Mutating a nanobody against the RRM domain of TOFU-6

The surface covered by this nanobody ran across two helices and an adjoining stretch of strands and loops on the RRM domain of TOFU-6, an embryonic developmental protein from Caenorhabditis elegans. No laboratory measurement was involved: every structure and every effect described here was computed.

Target sequence: AGFHIRNIPKAWNDWNLFHVFQNFGKVSYCRVVGQSNDGQVQLGFVNMMSVADADEVRKNLNDGNLIGENFTLKVTDHKN

Starting nanobody: EVQLVESGGGLVQAGGSLRLSCAASGSTFDSIHMRWYRQAPGKQRELVASIFRSGITLYVDSVKGRFTISRDNAENTLYLQMNSLKPEDTAVYYCWDTNLARLQKNYWGQGTQVTVSS

A model of the two together, with the target as the first chain:
Amino acid sequence: AGFHIRNIPKAWNDWNLFHVFQNFGKVSYCRVVGQSNDGQVQLGFVNMMSVADADEVRKNLNDGNLIGENFTLKVTDHKN
Amino acid sequence: EVQLVESGGGLVQAGGSLRLSCAASGSTFDSIHMRWYRQAPGKQRELVASIFRSGITLYVDSVKGRFTISRDNAENTLYLQMNSLKPEDTAVYYCWDTNLARLQKNYWGQGTQVTVSS
Repeated sequence: AGFHIRNIPKAWNDWNLFHVFQNFGKVSYCRVVGQSNDGQVQLGFVNMMSVADADEVRKNLNDGNLIGENFTLKVTDHKN
Repeated sequence: EVQLVESGGGLVQAGGSLRLSCAASGSTFDSIHMRWYRQAPGKQRELVASIFRSGITLYVDSVKGRFTISRDNAENTLYLQMNSLKPEDTAVYYCWDTNLARLQKNYWGQGTQVTVSS
């Protein structure tokens, strides 16, 4: 039960990403993996431990986004 | 059975500010996830903002930068600070708590009316 994460702030590491997603359930894998072409944002992956945990993430999306005070993460389903 | 009590609404002009409060009757908030919702006449209740025990906050796009959700564990109160109010923000505002939503059939309060005039 995994997600592609785009628009990750440049200053974030794996732990920042994990800190957001742990609020929805148990996280089994979480990694910031690269930068966008213009270097202004980062890309990553997050896998939730269960389908129920992943469903909790989906319930909190606004048009595919998690919109916080200092971030907007674009979240899409990741095919296995 | 725990009742949620919203307050702080009123009539304000566009560009104005209001601070909404939500408290639980006879209980404390020990919840991992709390939210504000709103419902305009003839429309479905919609999410406005969320706060988690971790302190992470989430917003819908239309209120980001204008509204701030917060909680005070010592006072057991959830807040919504609303700045730069627009007529489109006119609605009854309801607080929500994940534990009450799981445990009770009647978990909505009466809400508090916010009316923003142009």

Residues are numbered sequentially along each chain, without an antibody numbering scheme. At the outset, the binder's CDR2 lay against the target's helical Asn23 and Phe24 and reached across to Leu66, Ile67 and Phe71, while nearby framework residues met the target's Asn62, Gly68 and Thr72. Each step mutated the working design, meaning the best binder up to that point, and was judged against it.

Step 1. In the presence of p.Thr57Lys, in CDR2, predicted binding appeared enhanced. The binder's threonine had only grazed the target's Ile67, Gly68 and Glu69. The longer, positively charged lysine lay along Glu69 and formed a salt bridge with it, which probably explained the gain. The mutation entered the working design.

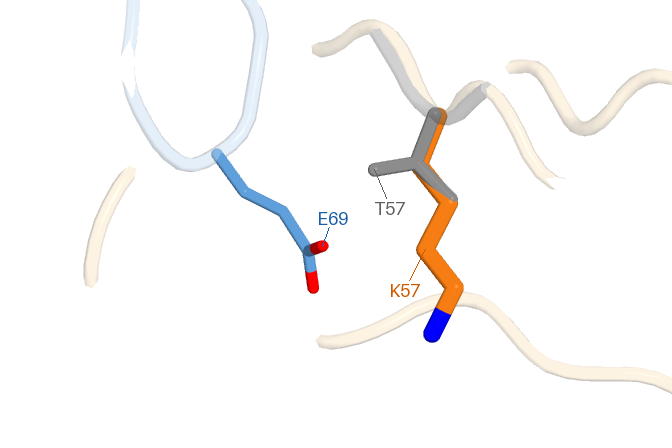
Close-up of p.Thr57Lys and the target's Glu69, with the old side chain in gray, the new one in orange and target residues in blue. In every panel, a dashed line is a polar contact in that particular model; some don't hold up in repeat predictions, and the text doesn't count them.

Step 2. The p.Phe52Tyr variant fell far short of the working design in predicted binding. The binder's CDR2 phenylalanine had rested on the target's Asn23 and Phe24, but with tyrosine the nanobody could not be placed reliably. The site may have lacked room or a hydrogen-bonding partner for the added hydroxyl.

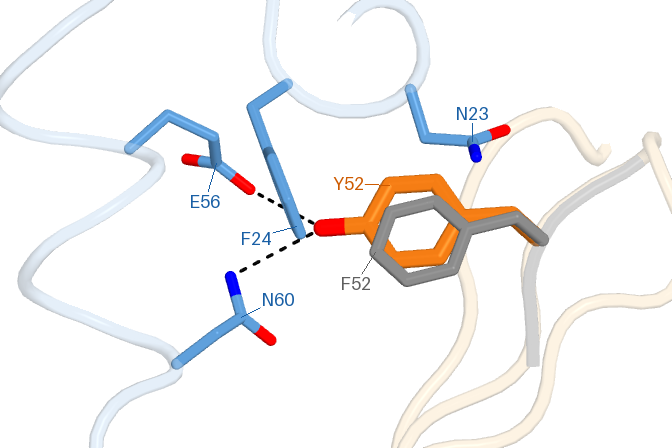
Position 52 with p.Phe52Tyr, beside the target's Asn23, Phe24, Glu56 and Asn60.

Step 3. For p.His33Gln in CDR1 with p.Leu58Tyr in CDR2, modelled binding worsened sharply. The histidine had brushed the target's Glu56 and Asn60, while the leucine had nestled against its Phe24, Leu66 and Phe71. No trustworthy pose emerged. Tyrosine may have been too bulky for that hydrophobic patch, although the two effects could not be separated.

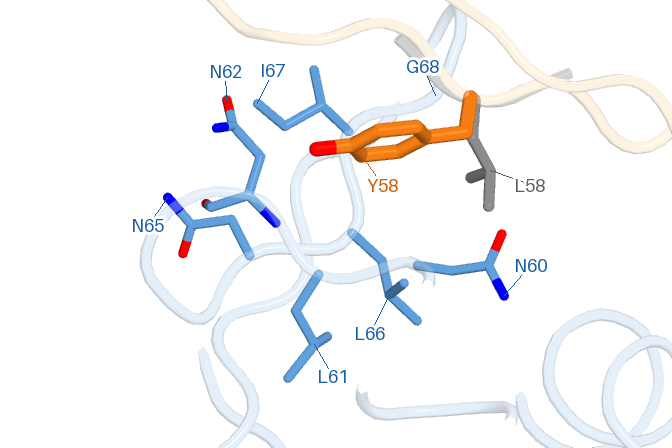
The p.Leu58Tyr side chain, laid onto the earlier design's pose, near target residues including Asn60, Asn62, Leu66 and Ile67.

Step 4. Together, p.Ser54Gly and p.Lys57Ile left the nanobody a much weaker predicted binder, with an uncertain position on the target. Glycine lacked the hydroxyl through which the CDR2 serine had bonded to the target's Asn23, and isoleucine lacked the charge to pair with its Glu69. Either loss could have mattered.

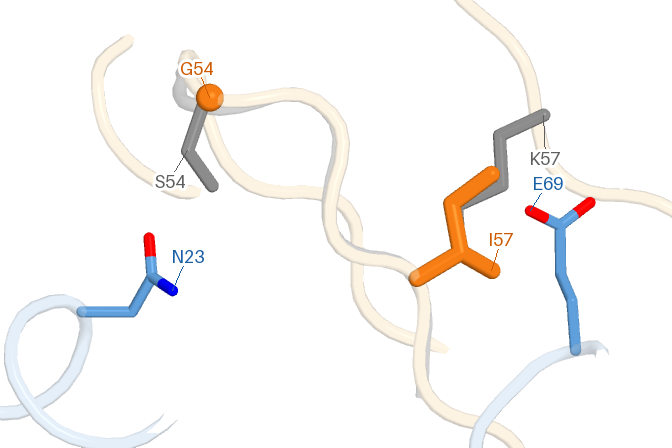
The mutations p.Ser54Gly and p.Lys57Ile with the target's Asn23 and Glu69.

Step 5. I'd call p.Ile56Leu with p.Tyr59Phe, both in CDR2, a winner for predicted binding. Leucine retained isoleucine's contact with the target's Asn23 and also reached Phe71, which the binder's Leu58 stopped touching. Phenylalanine preserved tyrosine's backbone-to-backbone hydrogen bond with the target's Ile67 and added packing against Gly68 and Glu69. A closer fit at either position may have helped, and both were carried forward.

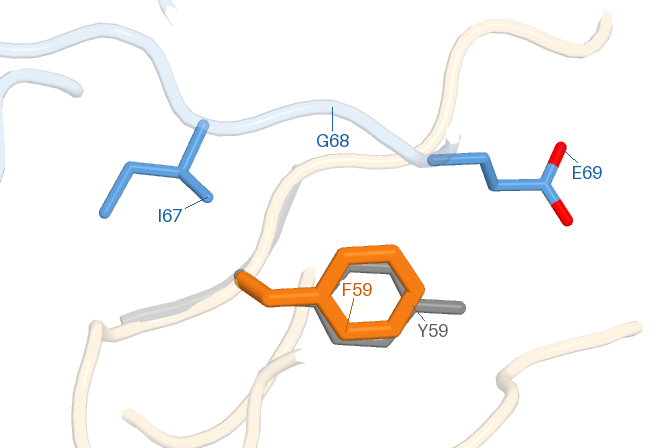
A view of p.Tyr59Phe alongside the target's Ile67, Gly68 and Glu69.

Step 6. Checked in silico, the CDR1 pair p.Ile32Asn and p.His33Leu looked like an upgrade. Asparagine skimmed the target's Asn23, where isoleucine had made no lasting contact, and leucine touched its Glu56 and Asn60 as lightly as histidine had. The clearer change was a new hydrogen bond from the binder's Arg35 to the target's Asn60, suggesting an indirect benefit. Both mutations joined the working design.

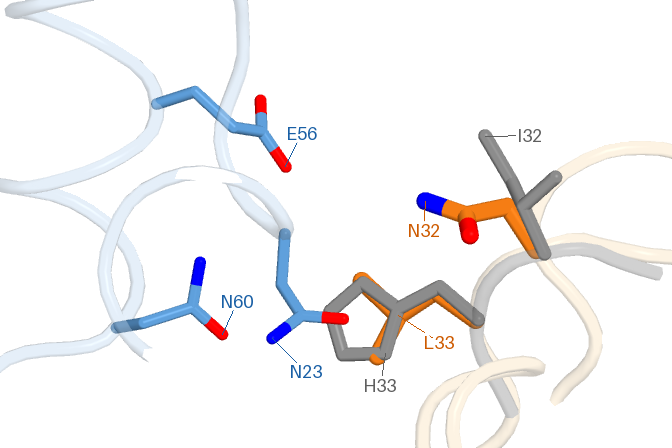
The pair p.Ile32Asn and p.His33Leu with the target's Asn23, Glu56 and Asn60.

Step 7. With p.Ser54Glu and p.Lys57Leu present, predicted binding appeared diminished. Glutamate gave up serine's hydrogen bond to the target's Asn23 and hardly reached that residue. Leucine still lay against the target's Glu69 but could not form lysine's salt bridge. Mere contact seemed a poor substitute for these polar interactions.

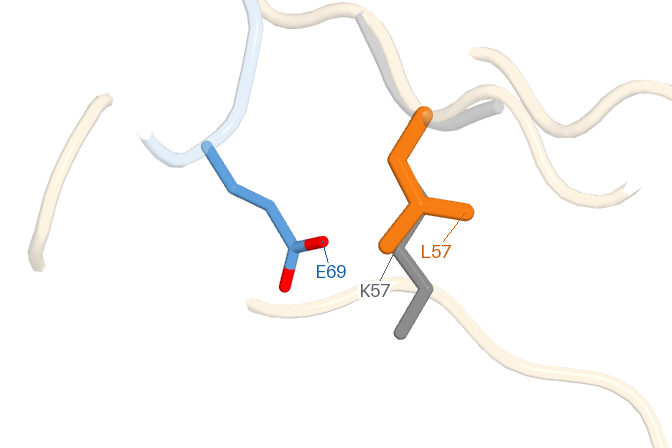
Position 57 with p.Lys57Leu, next to the target's Glu69.

Step 8. The variant carrying p.Ser50Phe and p.Leu58Val, both in CDR2, underperformed the working design in modelled binding. Phenylalanine leaned on the target's Asn60, where serine had offered no consistent contact. The shorter valine held the target's Leu66 but lost Phe24. In the binder's framework, Val60 parted from the target's Asn62, and Lys64 lost its hydrogen bond to the target's Thr72. One new contact apparently did not repay these losses.

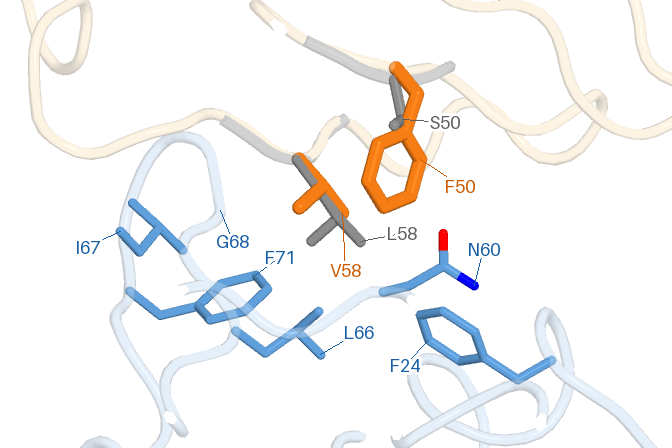
The mutations p.Ser50Phe and p.Leu58Val among target residues including Phe24, Asn60, Leu66 and Phe71.

Step 9. When p.Ser54Thr was combined with p.Phe59Ile, predicted binding worsened. Threonine kept the hydrogen bond to the target's Asn23 and added packing there, while the binder's Leu58 gained contact with the target's Asn60. Isoleucine kept the backbone bond to the target's Ile67, but its side chain settled on that residue instead of Gly68 and Glu69. Losing the flat ring was a plausible, unproven cause.

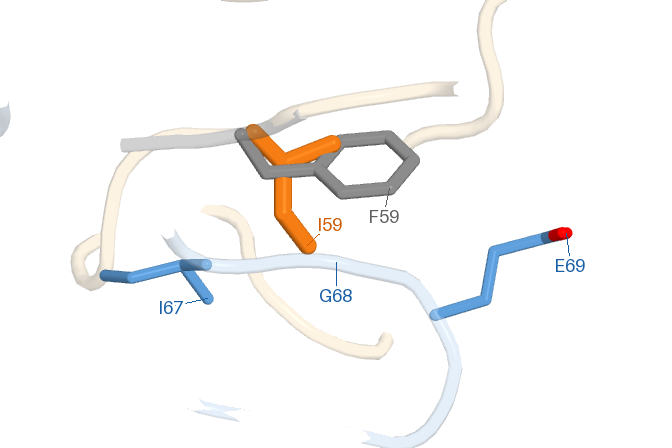
A view of p.Phe59Ile facing the target's Ile67, Gly68 and Glu69.

Step 10. The pair p.Leu56Ile and p.Phe59Met made for a far weaker binder in the prediction. Isoleucine stayed on the target's Asn23 but exchanged Phe71 for His19. Methionine reproduced phenylalanine's contacts with the target's Ile67, Gly68 and Glu69. The contacts alone did not explain so large a drop.

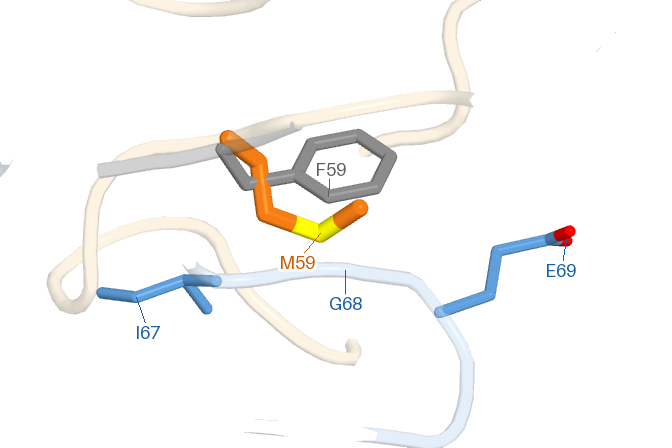
Position 59 with p.Phe59Met, beside the target's Ile67, Gly68 and Glu69.

Step 11. I'd call p.Arg35His, in CDR1, a heavy loser for predicted binding. The binder's arginine had hydrogen-bonded to Asn60 on a target helix, whereas histidine made only glancing contact. The shorter side chain probably could not bring a donor close enough.

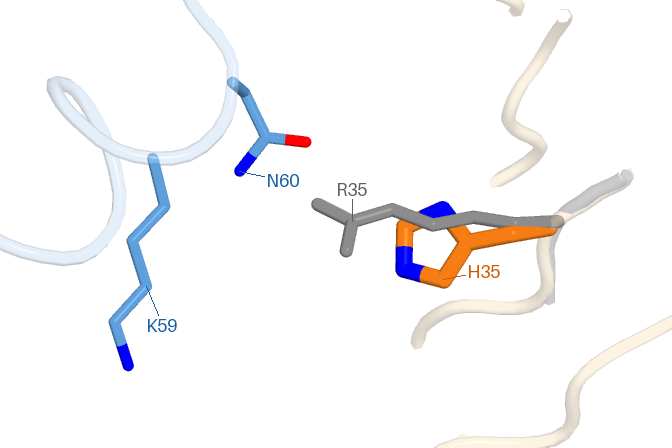
Close-up of p.Arg35His with the target's Lys59 and Asn60.

Step 12. Modelled on its own, p.Ser50Ile looked like a downgrade. Serine had not engaged the target steadily, and isoleucine only brushed the target's Asn60, while the binder's Arg35 lost its hydrogen bond to that residue. The added bulk may have disturbed this neighbouring interaction, a cost that would fall outside the mutated position itself.

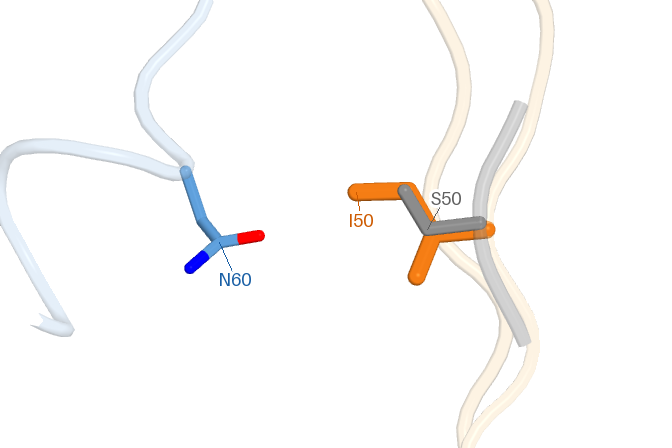
The mutation p.Ser50Ile near the target's Asn60.

Step 13. In the presence of p.Phe52Asn, predicted binding appeared greatly diminished, and no dependable arrangement of the complex was found. A small amide was unlikely to replace the ring's packing on the target's Asn23 and Phe24. Taken with the tyrosine result, this suggested that the site needed a side chain both large and nonpolar.

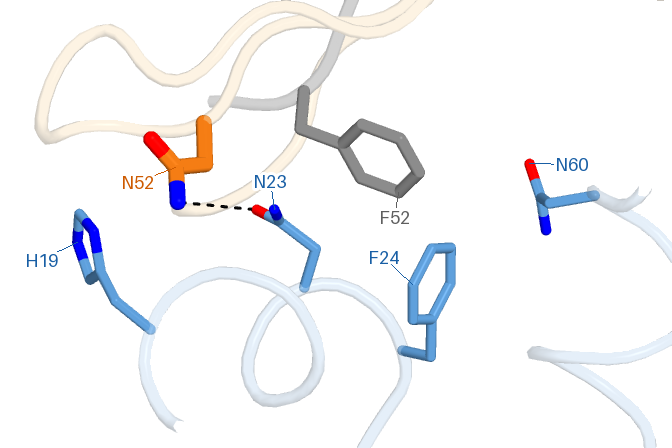
Position 52 with p.Phe52Asn, among the target's His19, Asn23, Phe24 and Asn60.

Step 14. The variant with p.Ser54Ala and p.Leu58Val trailed the working design in computed binding. Alanine could not hydrogen-bond to the target's Asn23, and valine again held its Leu66 without reaching Phe24. The binder's Phe52 and Leu56 picked up the target's Asn60 and Phe24, respectively, but its Lys57 and Val60 lost their packing on the target's Glu69 and Asn62. The rearrangement seemed not to make up for the two smaller side chains.

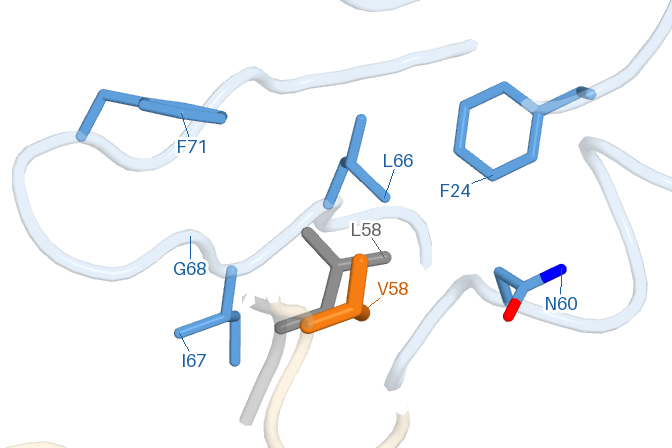
A view of p.Leu58Val with target residues including Phe24, Asn60, Leu66 and Phe71.

Step 15. For p.Ser54Gly with p.Phe59Arg, predicted binding worsened greatly. Glycine forfeited the hydrogen bond to the target's Asn23. Arginine maintained the backbone bond to the target's Ile67 and touched Glu69, but formed no salt bridge and lost Gly68. The binder's Leu56 gained the target's Phe24, apparently to little avail. A charge placed near its opposite was no guarantee of pairing.

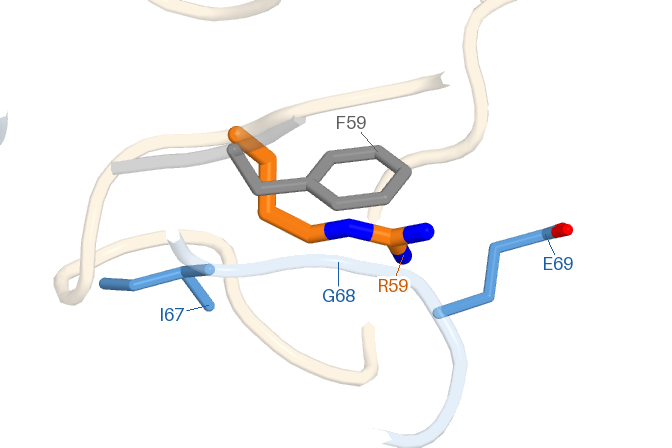
Close-up of p.Phe59Arg beside the target's Ile67, Gly68 and Glu69.

Step 16. The single mutation p.Arg35Gln left the nanobody a much weaker predicted binder. Glutamine lost the hydrogen bond to the target's Asn60 and made no stable contact at all, although the binder's Leu58 now touched that asparagine. Since glutamine and histidine can both donate hydrogen bonds, arginine's reach, and perhaps its charge, appeared to be what counted.

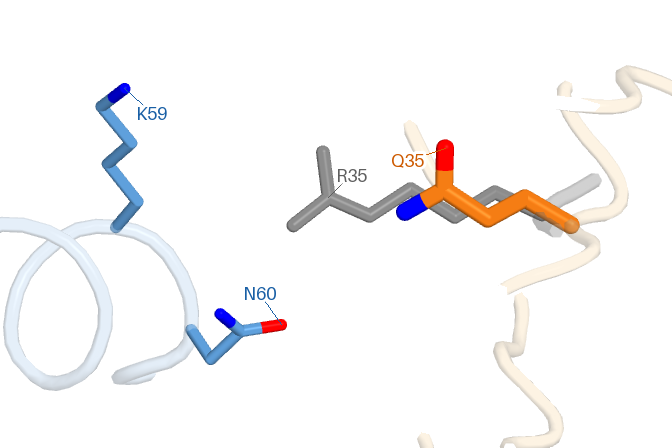
Position 35 with p.Arg35Gln, near the target's Lys59 and Asn60.

Step 17. I'd call p.Asn32Ser neutral for predicted binding, and the working design kept its asparagine. That residue had only skimmed the target's Asn23, and serine made no persistent contact. The position seemed peripheral, so the asparagine's light touch probably contributed little to the gain in step 6.

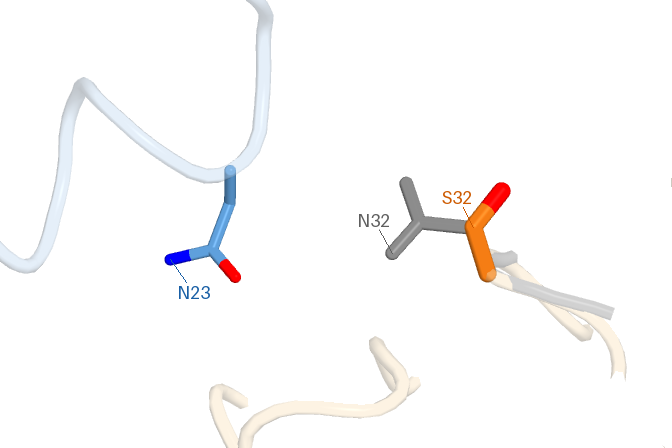
The mutation p.Asn32Ser and the target's Asn23.

Step 18. Checked in silico, p.Lys57Arg with p.Phe59Gln looked like a major downgrade. Arginine retained the salt bridge to the target's Glu69 but not lysine's packing. Glutamine kept the backbone bond to the target's Ile67, rested against that residue and hydrogen-bonded to the backbone of Gly68, yet lost the ring's packing on Gly68 and Glu69. Polar bonds alone seemed insufficient along this loop, though neither mutation was tested separately.

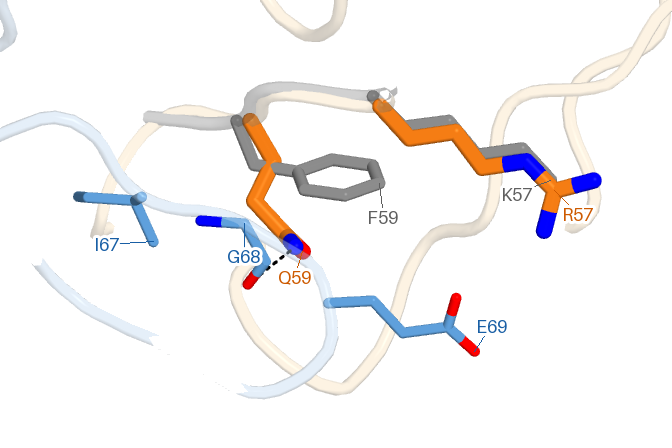
The pair p.Lys57Arg and p.Phe59Gln with the target's Ile67, Gly68 and Glu69.

The best design overall was the one reached in step 6, carrying p.Ile32Asn, p.His33Leu, p.Ile56Leu, p.Thr57Lys and p.Tyr59Phe. Its predicted binding was far better than that of the starting nanobody, and its interface was modelled with confidence.

Final nanobody: EVQLVESGGGLVQAGGSLRLSCAASGSTFDSNLMRWYRQAPGKQRELVASIFRSGLKLFVDSVKGRFTISRDNAENTLYLQMNSLKPEDTAVYYCWDTNLARLQKNYWGQGTQVTVSS

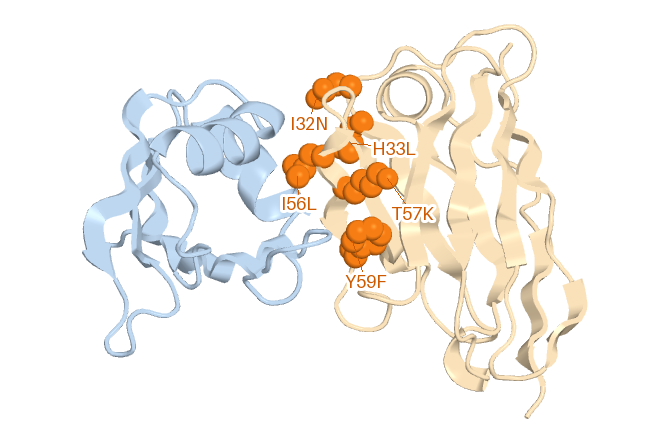
The whole final complex, with the target in pale blue, the binder in pale orange and the side chains that differ from the start as orange spheres.

For this target, the predictions favored a close-fitting CDR2 supported by one long CDR1 side chain. Single mutations gave the firmest evidence: the binder did best with a nonpolar ring, Phe52, on the target's Asn23 and Phe24, a far-reaching donor, Arg35, for the target's Asn60, and a positive Lys57 along the target's Glu69.

Paired mutations pointed more tentatively to a small hydroxyl at binder position 54 for the target's Asn23, and to leucines at 56 and 58 covering the target's Phe71, Phe24 and Leu66. They also favored phenylalanine at binder position 59, lying over the target's Gly68 and Glu69 while its backbone bonded to Ile67. The framework's Val60, Asp61 and Lys64, never mutated, completed the interface at the target's Asn62, Ile67 and Thr72.

The predictions argued against polar groups at binder position 52, shorter side chains at 35 and bulk at 50, and less firmly against losing the charge at 57, resizing 58 or removing the ring at 59.